# Editing a minibinder against a phage holin

The target was a phage holin from Bacillota, or possibly one domain of it. Holins are membrane proteins that help phages escape their host cells.

The site considered here lay along the target's helices, where nonpolar and aromatic side chains were interspersed with polar and charged ones.

Target sequence: MFQYIAAHWIEWLFAAISGALFAAYRGLSKRLKTEVVKSQAINAAVLALLHDRLYQACQFYISRGYCTVGDRDNLEYMFKPYKALGGNGTGEELYNRCLALEYGPAERED

Starting design, an 89-residue minibinder: WLIIIRIIVRRVNRQTREQIKKLKSILKVLRRMLRRSPRGSRRTRRRWNRIIRRLLKLVKKLLRQVRQVRRLQRIVIILIILQQIFFWW

Folding the sequences together gives this model.
């Protein structure tokens, strides 16, 4: 009698554990998807900030008509992460255009 | 049985590792932007640094949340192992 009840409880317990594990797995997968979406939004925000910095710097250098060695280093410092985060060709085009500028006066640096 | 457990562990590890790697990359970029302030007035530099610090906080918060997900996935794996041991008994 007790042995029969115990076998029934084991089956019910197995079903409950399996259901709980399935629910936990689904919940974790859903939460991970949400975090991926948030990460993508932050990536886009950082990329927009980098694009704005590149654009402002490139416009200033192009307006001035030359780049110093320090200016090129600054552009590379911003462009590397821009590309790494998936920056588009507009920022790359401005970057390349700035690299084509003549060297400005090496005003100091020794 | 080991195959099933290994598949679950590998999938969990891959998902969490990819997300952590991405968040660490974003964190690295934000730290670089803080070290190299944009040229401009003092007010402009303070505005940019403030925005970057806010994004830094958000990335750290997301990284903490992903680590929480990893911890919960670890618990689920432990429960699966316990269920298998109990079932064999």
């Amino acid at each position: 009698m007790f042995q029969y009840i115990a076998a029934h409880w084991i089956e019910w317990l197995f079903a409950a554990i399996s259901g709980a594990l399935f629910a936990a797995y689904r919940g974790l997968s859903k939460r991970l998807k949400t975090e991926v979406v948030k990460s993508q939004a932050i990536n886009a925000a950082v990329l927009a900030l980098l694009h704005d910095r590149l654009y402002q710097a490139c416009q200033f250098y192009i307006s001035r008509g030359y780049c110093t060695v320090g200016d090129r280093d600054n552009l590379e410092y911003m462009f590397k992460p821009y590309k790494a985060l998936g920056g588009n060709g507009t920022g790359e085009e401005l970057y390349n255009r700035c690299l084509a500028l003549e060297y400005g006066p090496a005003e100091r640096e020794d | 049985w080991l195959i099933i457990i290994r598949i679950i562990v590998r999938r969990v590890n891959r998902q969490t590792r990819e997300q952590i790697k991405k968040l660490k990359s974003i964190l690295k970029v934000l730290r670089r932007m803080l070290r190299r302030s944009p040229r401009g007035s003092r007010r402009t530099r303070r505005r940019w640094n403030r925005i970057i610090r806010r994004l830094l906080k958000l990335v750290k918060k997301l990284l903490r949340q992903v680590r929480q997900v990893r911890r919960l996935q670890r618990i689920v794996i432990i429960l699966i192992i316990l269920q298998q041991i109990f079932f064999w008994w």

Every complex described here was modelled, and every binding outcome was a prediction rather than a measurement. Each design was made from the best one so far, called the baseline, and compared with it.

## 1. Positions 15 and 30

The first design changed Q to G at position 15 and L to R at position 30, and the modelled interaction got weaker. Both positions lay in the binder's first helix. Neither this design nor the starting one could be placed reliably on the target, so contacts could not explain the result. The edits were dropped.

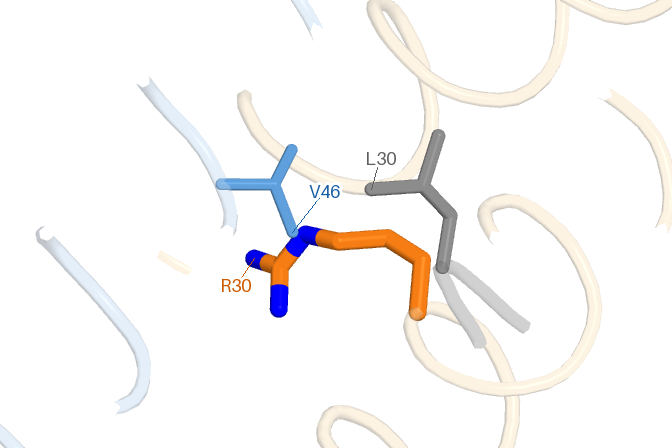
L to R at position 30 near target V46, with the old side chain in gray, the new one in orange and target residues in blue. Each close-up shows one of several predicted models, with close polar atoms joined by dashes; the text follows the consensus of the predictions, so the two can differ.

## 2. Position 83

Changing Q to N at position 83, in the second helix, left predicted binding about the same. The shorter amide rested against target F14 and I17, whereas the starting design had no dependable placement. This brought no clear advantage, and the starting design remained the baseline.

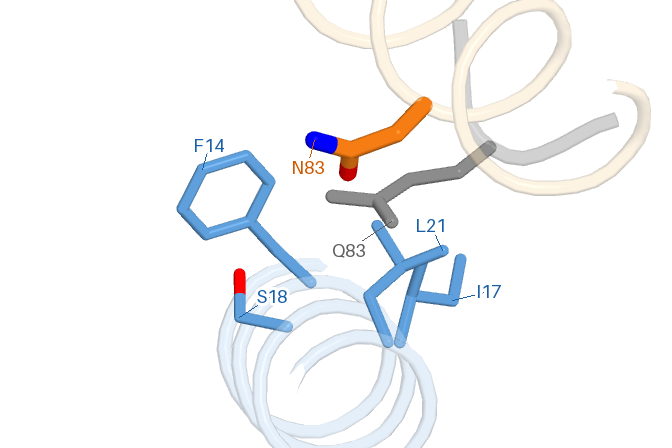
Q to N at position 83, with target F14, I17, S18 and L21.

## 3. Position 32

R to N at position 32 was expected to have little effect on affinity. The edit removed a positive charge from the first helix, but the binder's placement stayed too uncertain to assign contacts. It was not kept.

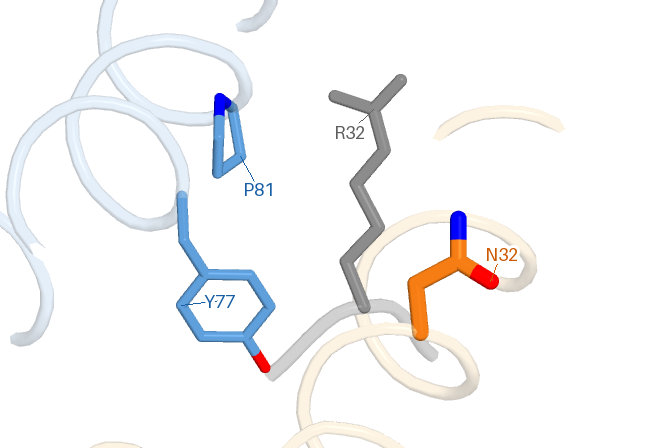
R to N at position 32, with target Y77 and P81.

## 4. Positions 69 and 87

With V to I at position 69 and F to A at position 87, the binder was predicted to bind more tightly. It now had a well-defined placement, in which I69 on its second helix lay against target L28, R31 and L32. Binder A87, near the end of that helix, made no consistent contact.

Isoleucine's extra carbon may have reached the leucines and the nonpolar stem of the arginine better, although removing the bulky phenylalanine could also have mattered. Both edits entered the baseline.

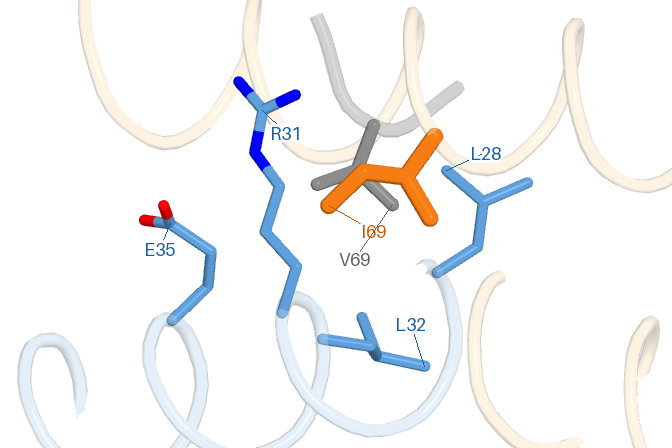
V to I at position 69, with target L28, R31, L32 and E35.

## 5. Position 80

The modelled interaction held steady after I to M at position 80. Either side chain met target L21 from the second helix, suggesting that this spot accepted both branched and flexible nonpolar groups. The baseline kept isoleucine.

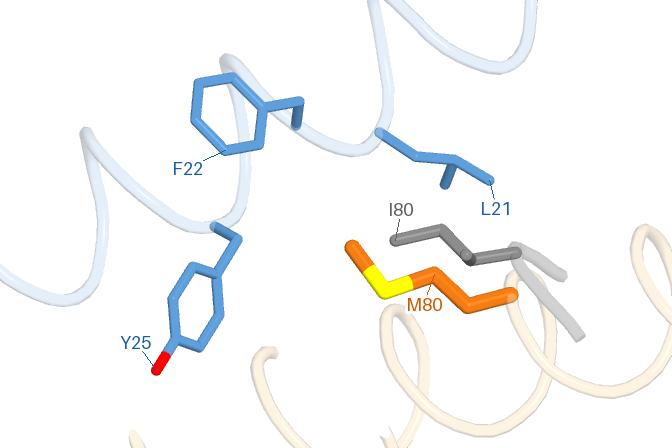
I to M at position 80, with target L21, F22 and Y25.

## 6. Positions 83 and 88

Combining Q to N at position 83 with W to H at position 88 made the modelled interaction stronger. Binder Q83 had touched target F14 and S18, hydrogen bonding to S18 and to the backbone of F14. Asparagine kept the backbone bond and leaned on target I17 instead. Position 88, at the tip of the second helix, had no lasting contact in either form. Elsewhere, binder R32 gained a backbone hydrogen bond to target Y77.

The asparagine edit had been neutral in design 2, but on a different baseline, so neither edit could be credited alone. Both were carried forward.

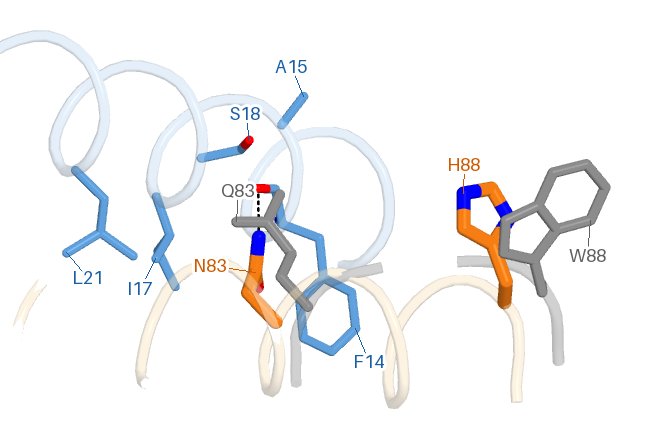
Q to N at position 83 and W to H at position 88, with target F14, I17 and S18.

## 7. Position 79

L to K at position 79 was expected to reduce affinity. This second-helix position still contacted target L21, and binder Q73 gained contact with target Y25, while binder T16 lost target L32. A charged lysine was probably a poorer neighbor for the target's leucine than another leucine had been. The edit was discarded.

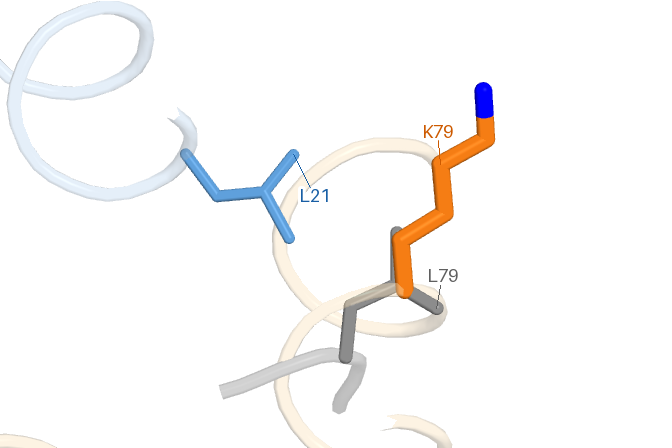
L to K at position 79, with target L21.

## 8. Position 62

Predicted binding hardly moved with L to Q at position 62. The second-helix leucine had touched target K38 and I42, whereas glutamine reached only K38. Binder T16 and I26 lost their respective contacts with target L32 and N43, while binder R39 and I51 picked up target G70 and L49. The gains may have offset the losses, and the baseline stayed as it was.

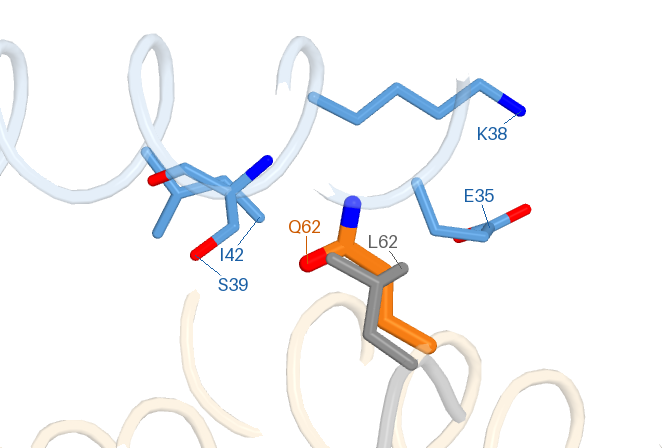
L to Q at position 62, with target E35, K38, S39 and I42.

## 9. Positions 22 and 69

The design carrying K to R at position 22 and I to V at position 69 was predicted to bind far more weakly. In the baseline, binder K22 on the first helix met target N43, and binder I69 met target R31 and L32. Afterward, the binder could no longer be placed reliably. This fitted the idea from design 4 that isoleucine helped seat the second helix, though the arginine could have contributed to the loss. Neither edit was kept.

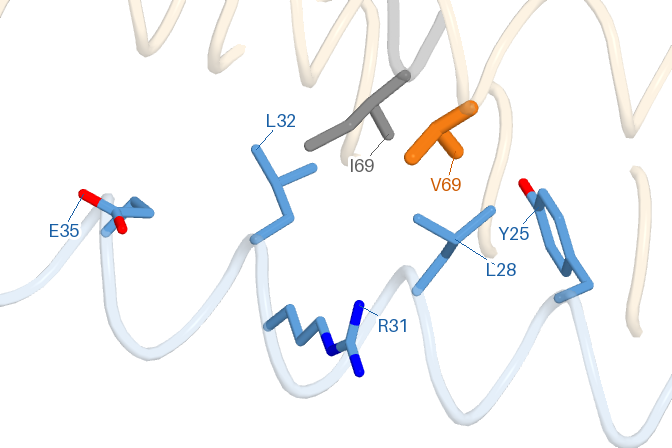
I to V at position 69, with target L28, R31 and L32.

## 10. Position 69

The modelled interaction weakened with I to M at position 69. Methionine retained target R31 and L32 and extended to E35, while binder Q65 lost its own contact with that glutamate. Binder I51 and Q73 gained target L49 and Y25, respectively. Since the longer reach did not pay off, isoleucine's compact, branched shape probably suited the patch better, and it stayed.

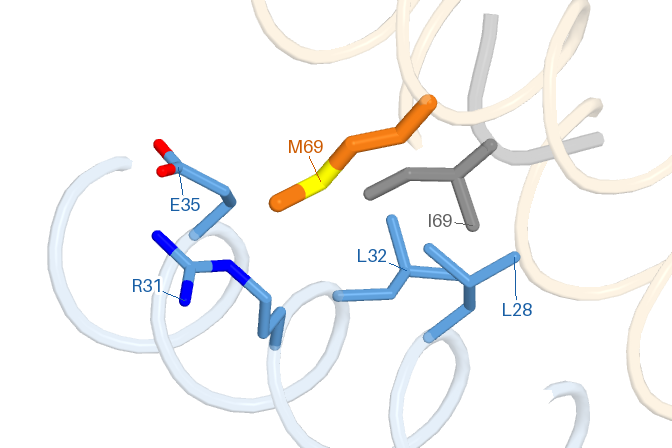
I to M at position 69, with target L28, R31, L32 and E35.

## 11. Positions 33 and 66

M to I at position 33, together with V to N at position 66, was expected to reduce affinity sharply. Binder M33, in the first helix, had rested on target L50 and made a backbone hydrogen bond to target Y77. Binder V66, in the second, had touched target E35.

The edited binder had no trustworthy placement. Branching at position 33 or polarity at position 66 might have disturbed the fit, but their effects could not be separated. Both were dropped.

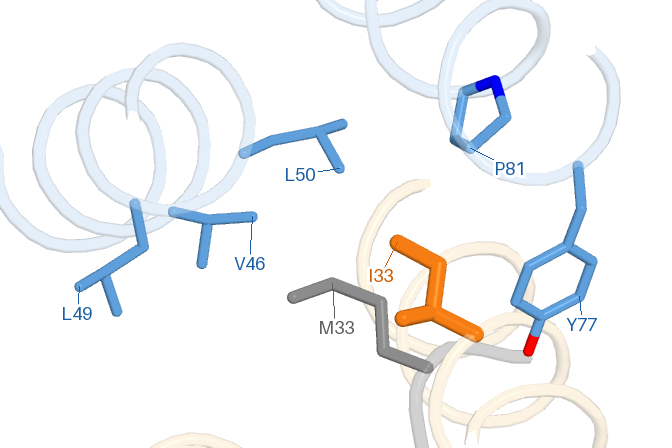
M to I at position 33, with target L49, L50 and Y77.

## 12. Position 32

R to M at position 32 left the modelled interaction essentially unchanged. Arginine had lain against target Y77 and made a backbone hydrogen bond to it, while methionine settled on target P81. The positive charge therefore seemed dispensable, but the baseline kept arginine.

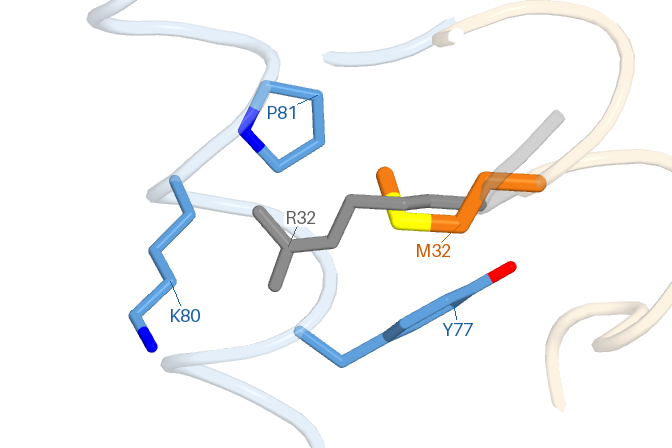
R to M at position 32, with target Y77, K80 and P81.

## 13. Positions 36 and 39

After R to H at position 36 and R to I at position 39, predicted affinity was much the same. These arginines, in the loop between the binder's helices, had formed salt bridges with target D73 and D71, respectively. Histidine stayed against target Y77, but its backbone hydrogen bond moved from Y77 to target R53. Isoleucine only grazed target Q56, A57 and F60, and binder R32 lost its backbone bond to target Y77.

Losing the salt bridges cost little overall, perhaps because water competes for exposed charges. The edits were not adopted.

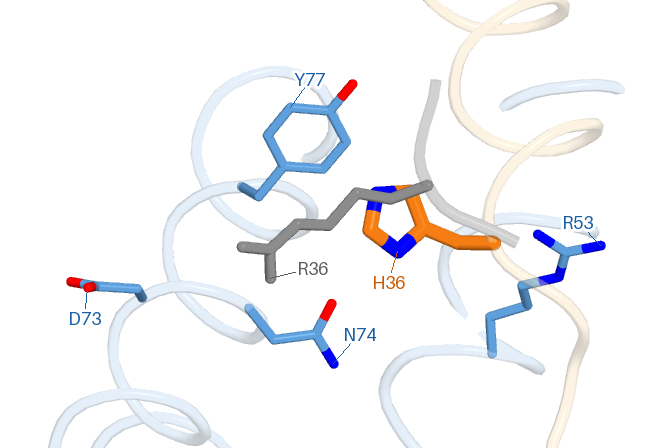
R to H at position 36, with target R53, D73, N74 and Y77.

## 14. Position 77

With I to R at position 77, the binder was predicted to bind more weakly. The second-helix isoleucine had only brushed target Y25, and arginine found no stable partner. Binder V9 gained target Y25, but binder T16 and I69 both lost target L32, and binder R32 lost its backbone bond to target Y77. The long, charged side chain may have shifted how the whole binder sat. Isoleucine was retained.

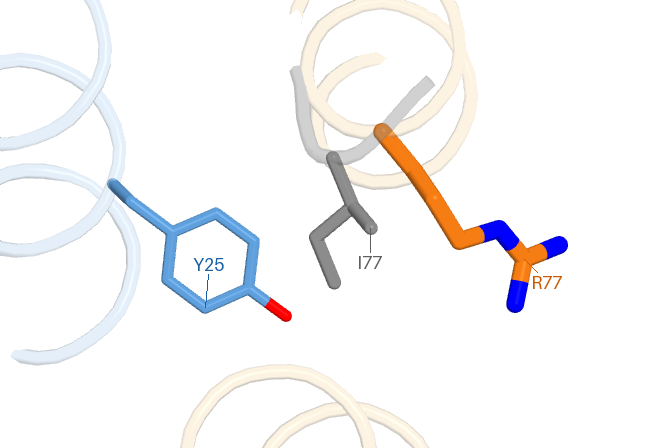
I to R at position 77, with target Y25.

## 15. Position 48

W to Q at position 48 was expected to enhance affinity. Like tryptophan, glutamine lay against target L49 and R53 from early in the second helix, but it also hydrogen bonded to R53. Its amide oxygen can accept a bond from arginine, which plausibly suited this partly polar spot better than a large ring did.

Binder M33 also gained contact with target R53, binder L55 reached target A45, and binder R32 bonded to the backbone of target Y77. This design became the baseline.

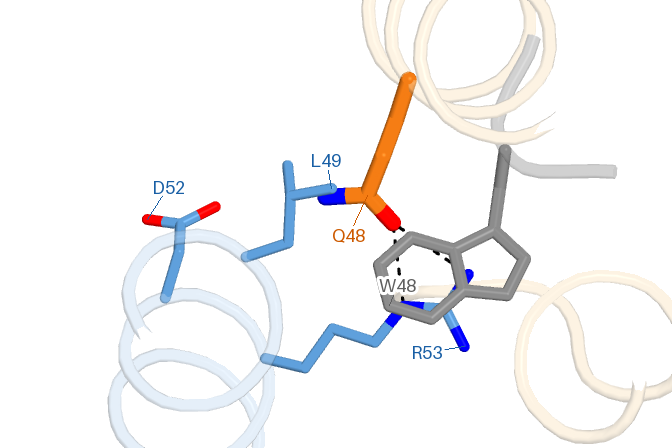
W to Q at position 48, with target L49, D52 and R53.

## 16. Position 8

I to L at position 8 made no appreciable difference to predicted binding. Isoleucine, early in the first helix, had no regular target partner, and leucine merely skimmed target F22. This conservative edit at the edge of the interface was left out.

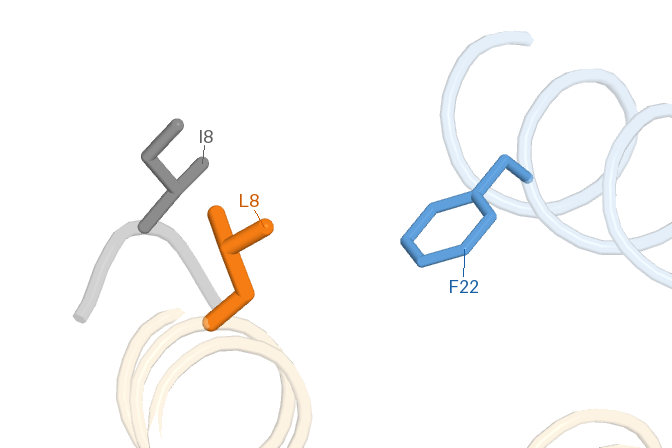
I to L at position 8, with target F22.

## 17. Position 25

The modelled interaction grew stronger with S to Y at position 25. The small first-helix serine had scarcely reached target L85, whereas tyrosine spread across target P81, A84 and L85. Binder I51 also gained target L49. Covering the nonpolar patch with a ring apparently outweighed the losses: binder V29 parted from target L85, and binder R32 and R36 gave up hydrogen bonds to the target's Y77 backbone and N74, respectively. Tyrosine joined the baseline.

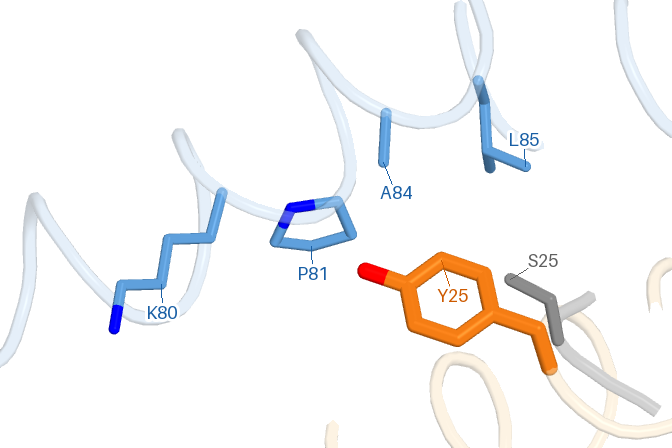
S to Y at position 25, with target K80, P81, A84 and L85.

## 18. Position 4

Expected affinity stayed level with I to L at position 4. Neither side chain engaged the target consistently from the start of the first helix. Binder V76 lost contact with target L21 at no evident cost, and the edit was not carried forward.

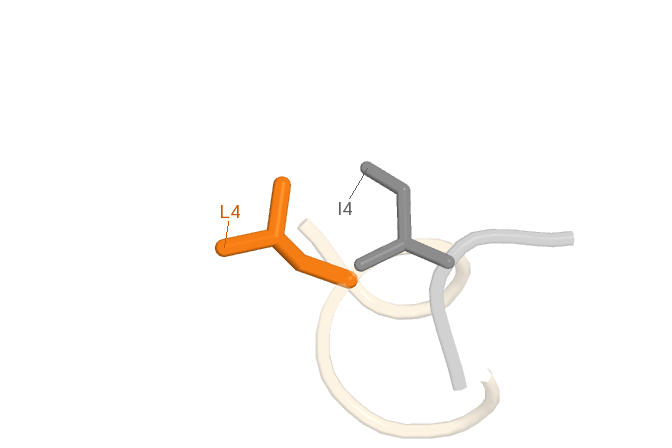
I to L at position 4, with no target residue close enough to be drawn.

## 19. Position 29

V to Y at position 29 made the modelled interaction much weaker. The first-helix valine had touched target P81. Tyrosine kept that contact, added target L50 and Y77, and hydrogen bonded to the Y77 backbone. Binder I8 and I26 gained target Y25 and I42, respectively, but binder M33 lost target L50.

The added contacts did not account for so large a drop. The ring may have crowded an occupied space and displaced the methionine. Valine stayed.

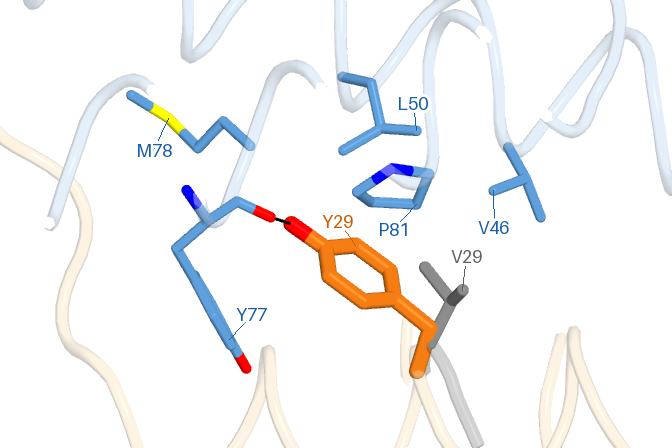
V to Y at position 29, with target L50, Y77 and P81.

## The best design and what the target favored

Design 17 was the best overall and was predicted to bind far more tightly than the start, with a confidently modelled interface. It carried S to Y at position 25, W to Q at position 48, V to I at position 69, Q to N at position 83, F to A at position 87 and W to H at position 88.

Final sequence: WLIIIRIIVRRVNRQTREQIKKLKYILKVLRRMLRRSPRGSRRTRRRQNRIIRRLLKLVKKLLRQVRQIRRLQRIVIILIILNQIFAHW

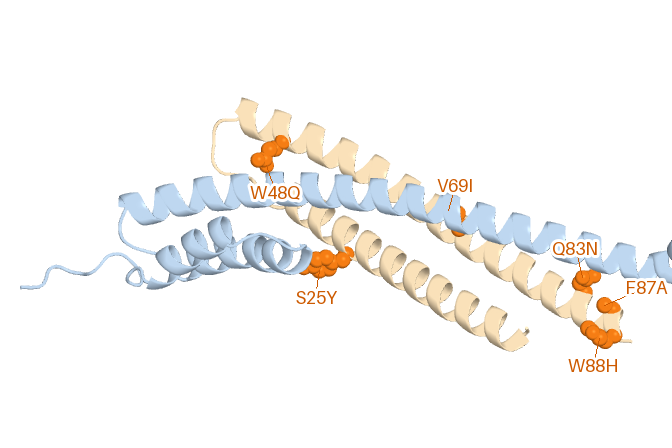
The whole final complex, with the target in pale blue, the binder in pale orange and the side chains that differ from the start as orange spheres.

The predictions favored a largely nonpolar face along the binder's second helix. Isoleucine was the preferred residue of those tried at position 69, against target L28, R31 and L32. Nonpolar side chains at positions 76, 77, 79 and 80 covered target L21 and Y25. Beyond them, binder N83 bonded to the backbone of target F14, though its benefit appeared only alongside binder H88.

On the first helix, the predictions favored an aromatic ring at position 25 over target P81, A84 and L85, and a small nonpolar residue at position 29. Binder M33 lay against target L49, L50 and R53, although it was never edited alone. Nearby, position 48 did better with an amide able to hydrogen bond to target R53 than with tryptophan.

The predictions argued against positive charge at positions 77 and 79, methionine at position 69 and a bulky ring at position 29. They also disfavored the paired edits at positions 15 and 30, 22 and 69, and 33 and 66. Conservative edits at peripheral positions 4 and 8 offered little. Overall, they favored added bulk where nonpolar target surface lay uncovered, and compact side chains where the binder already filled the space.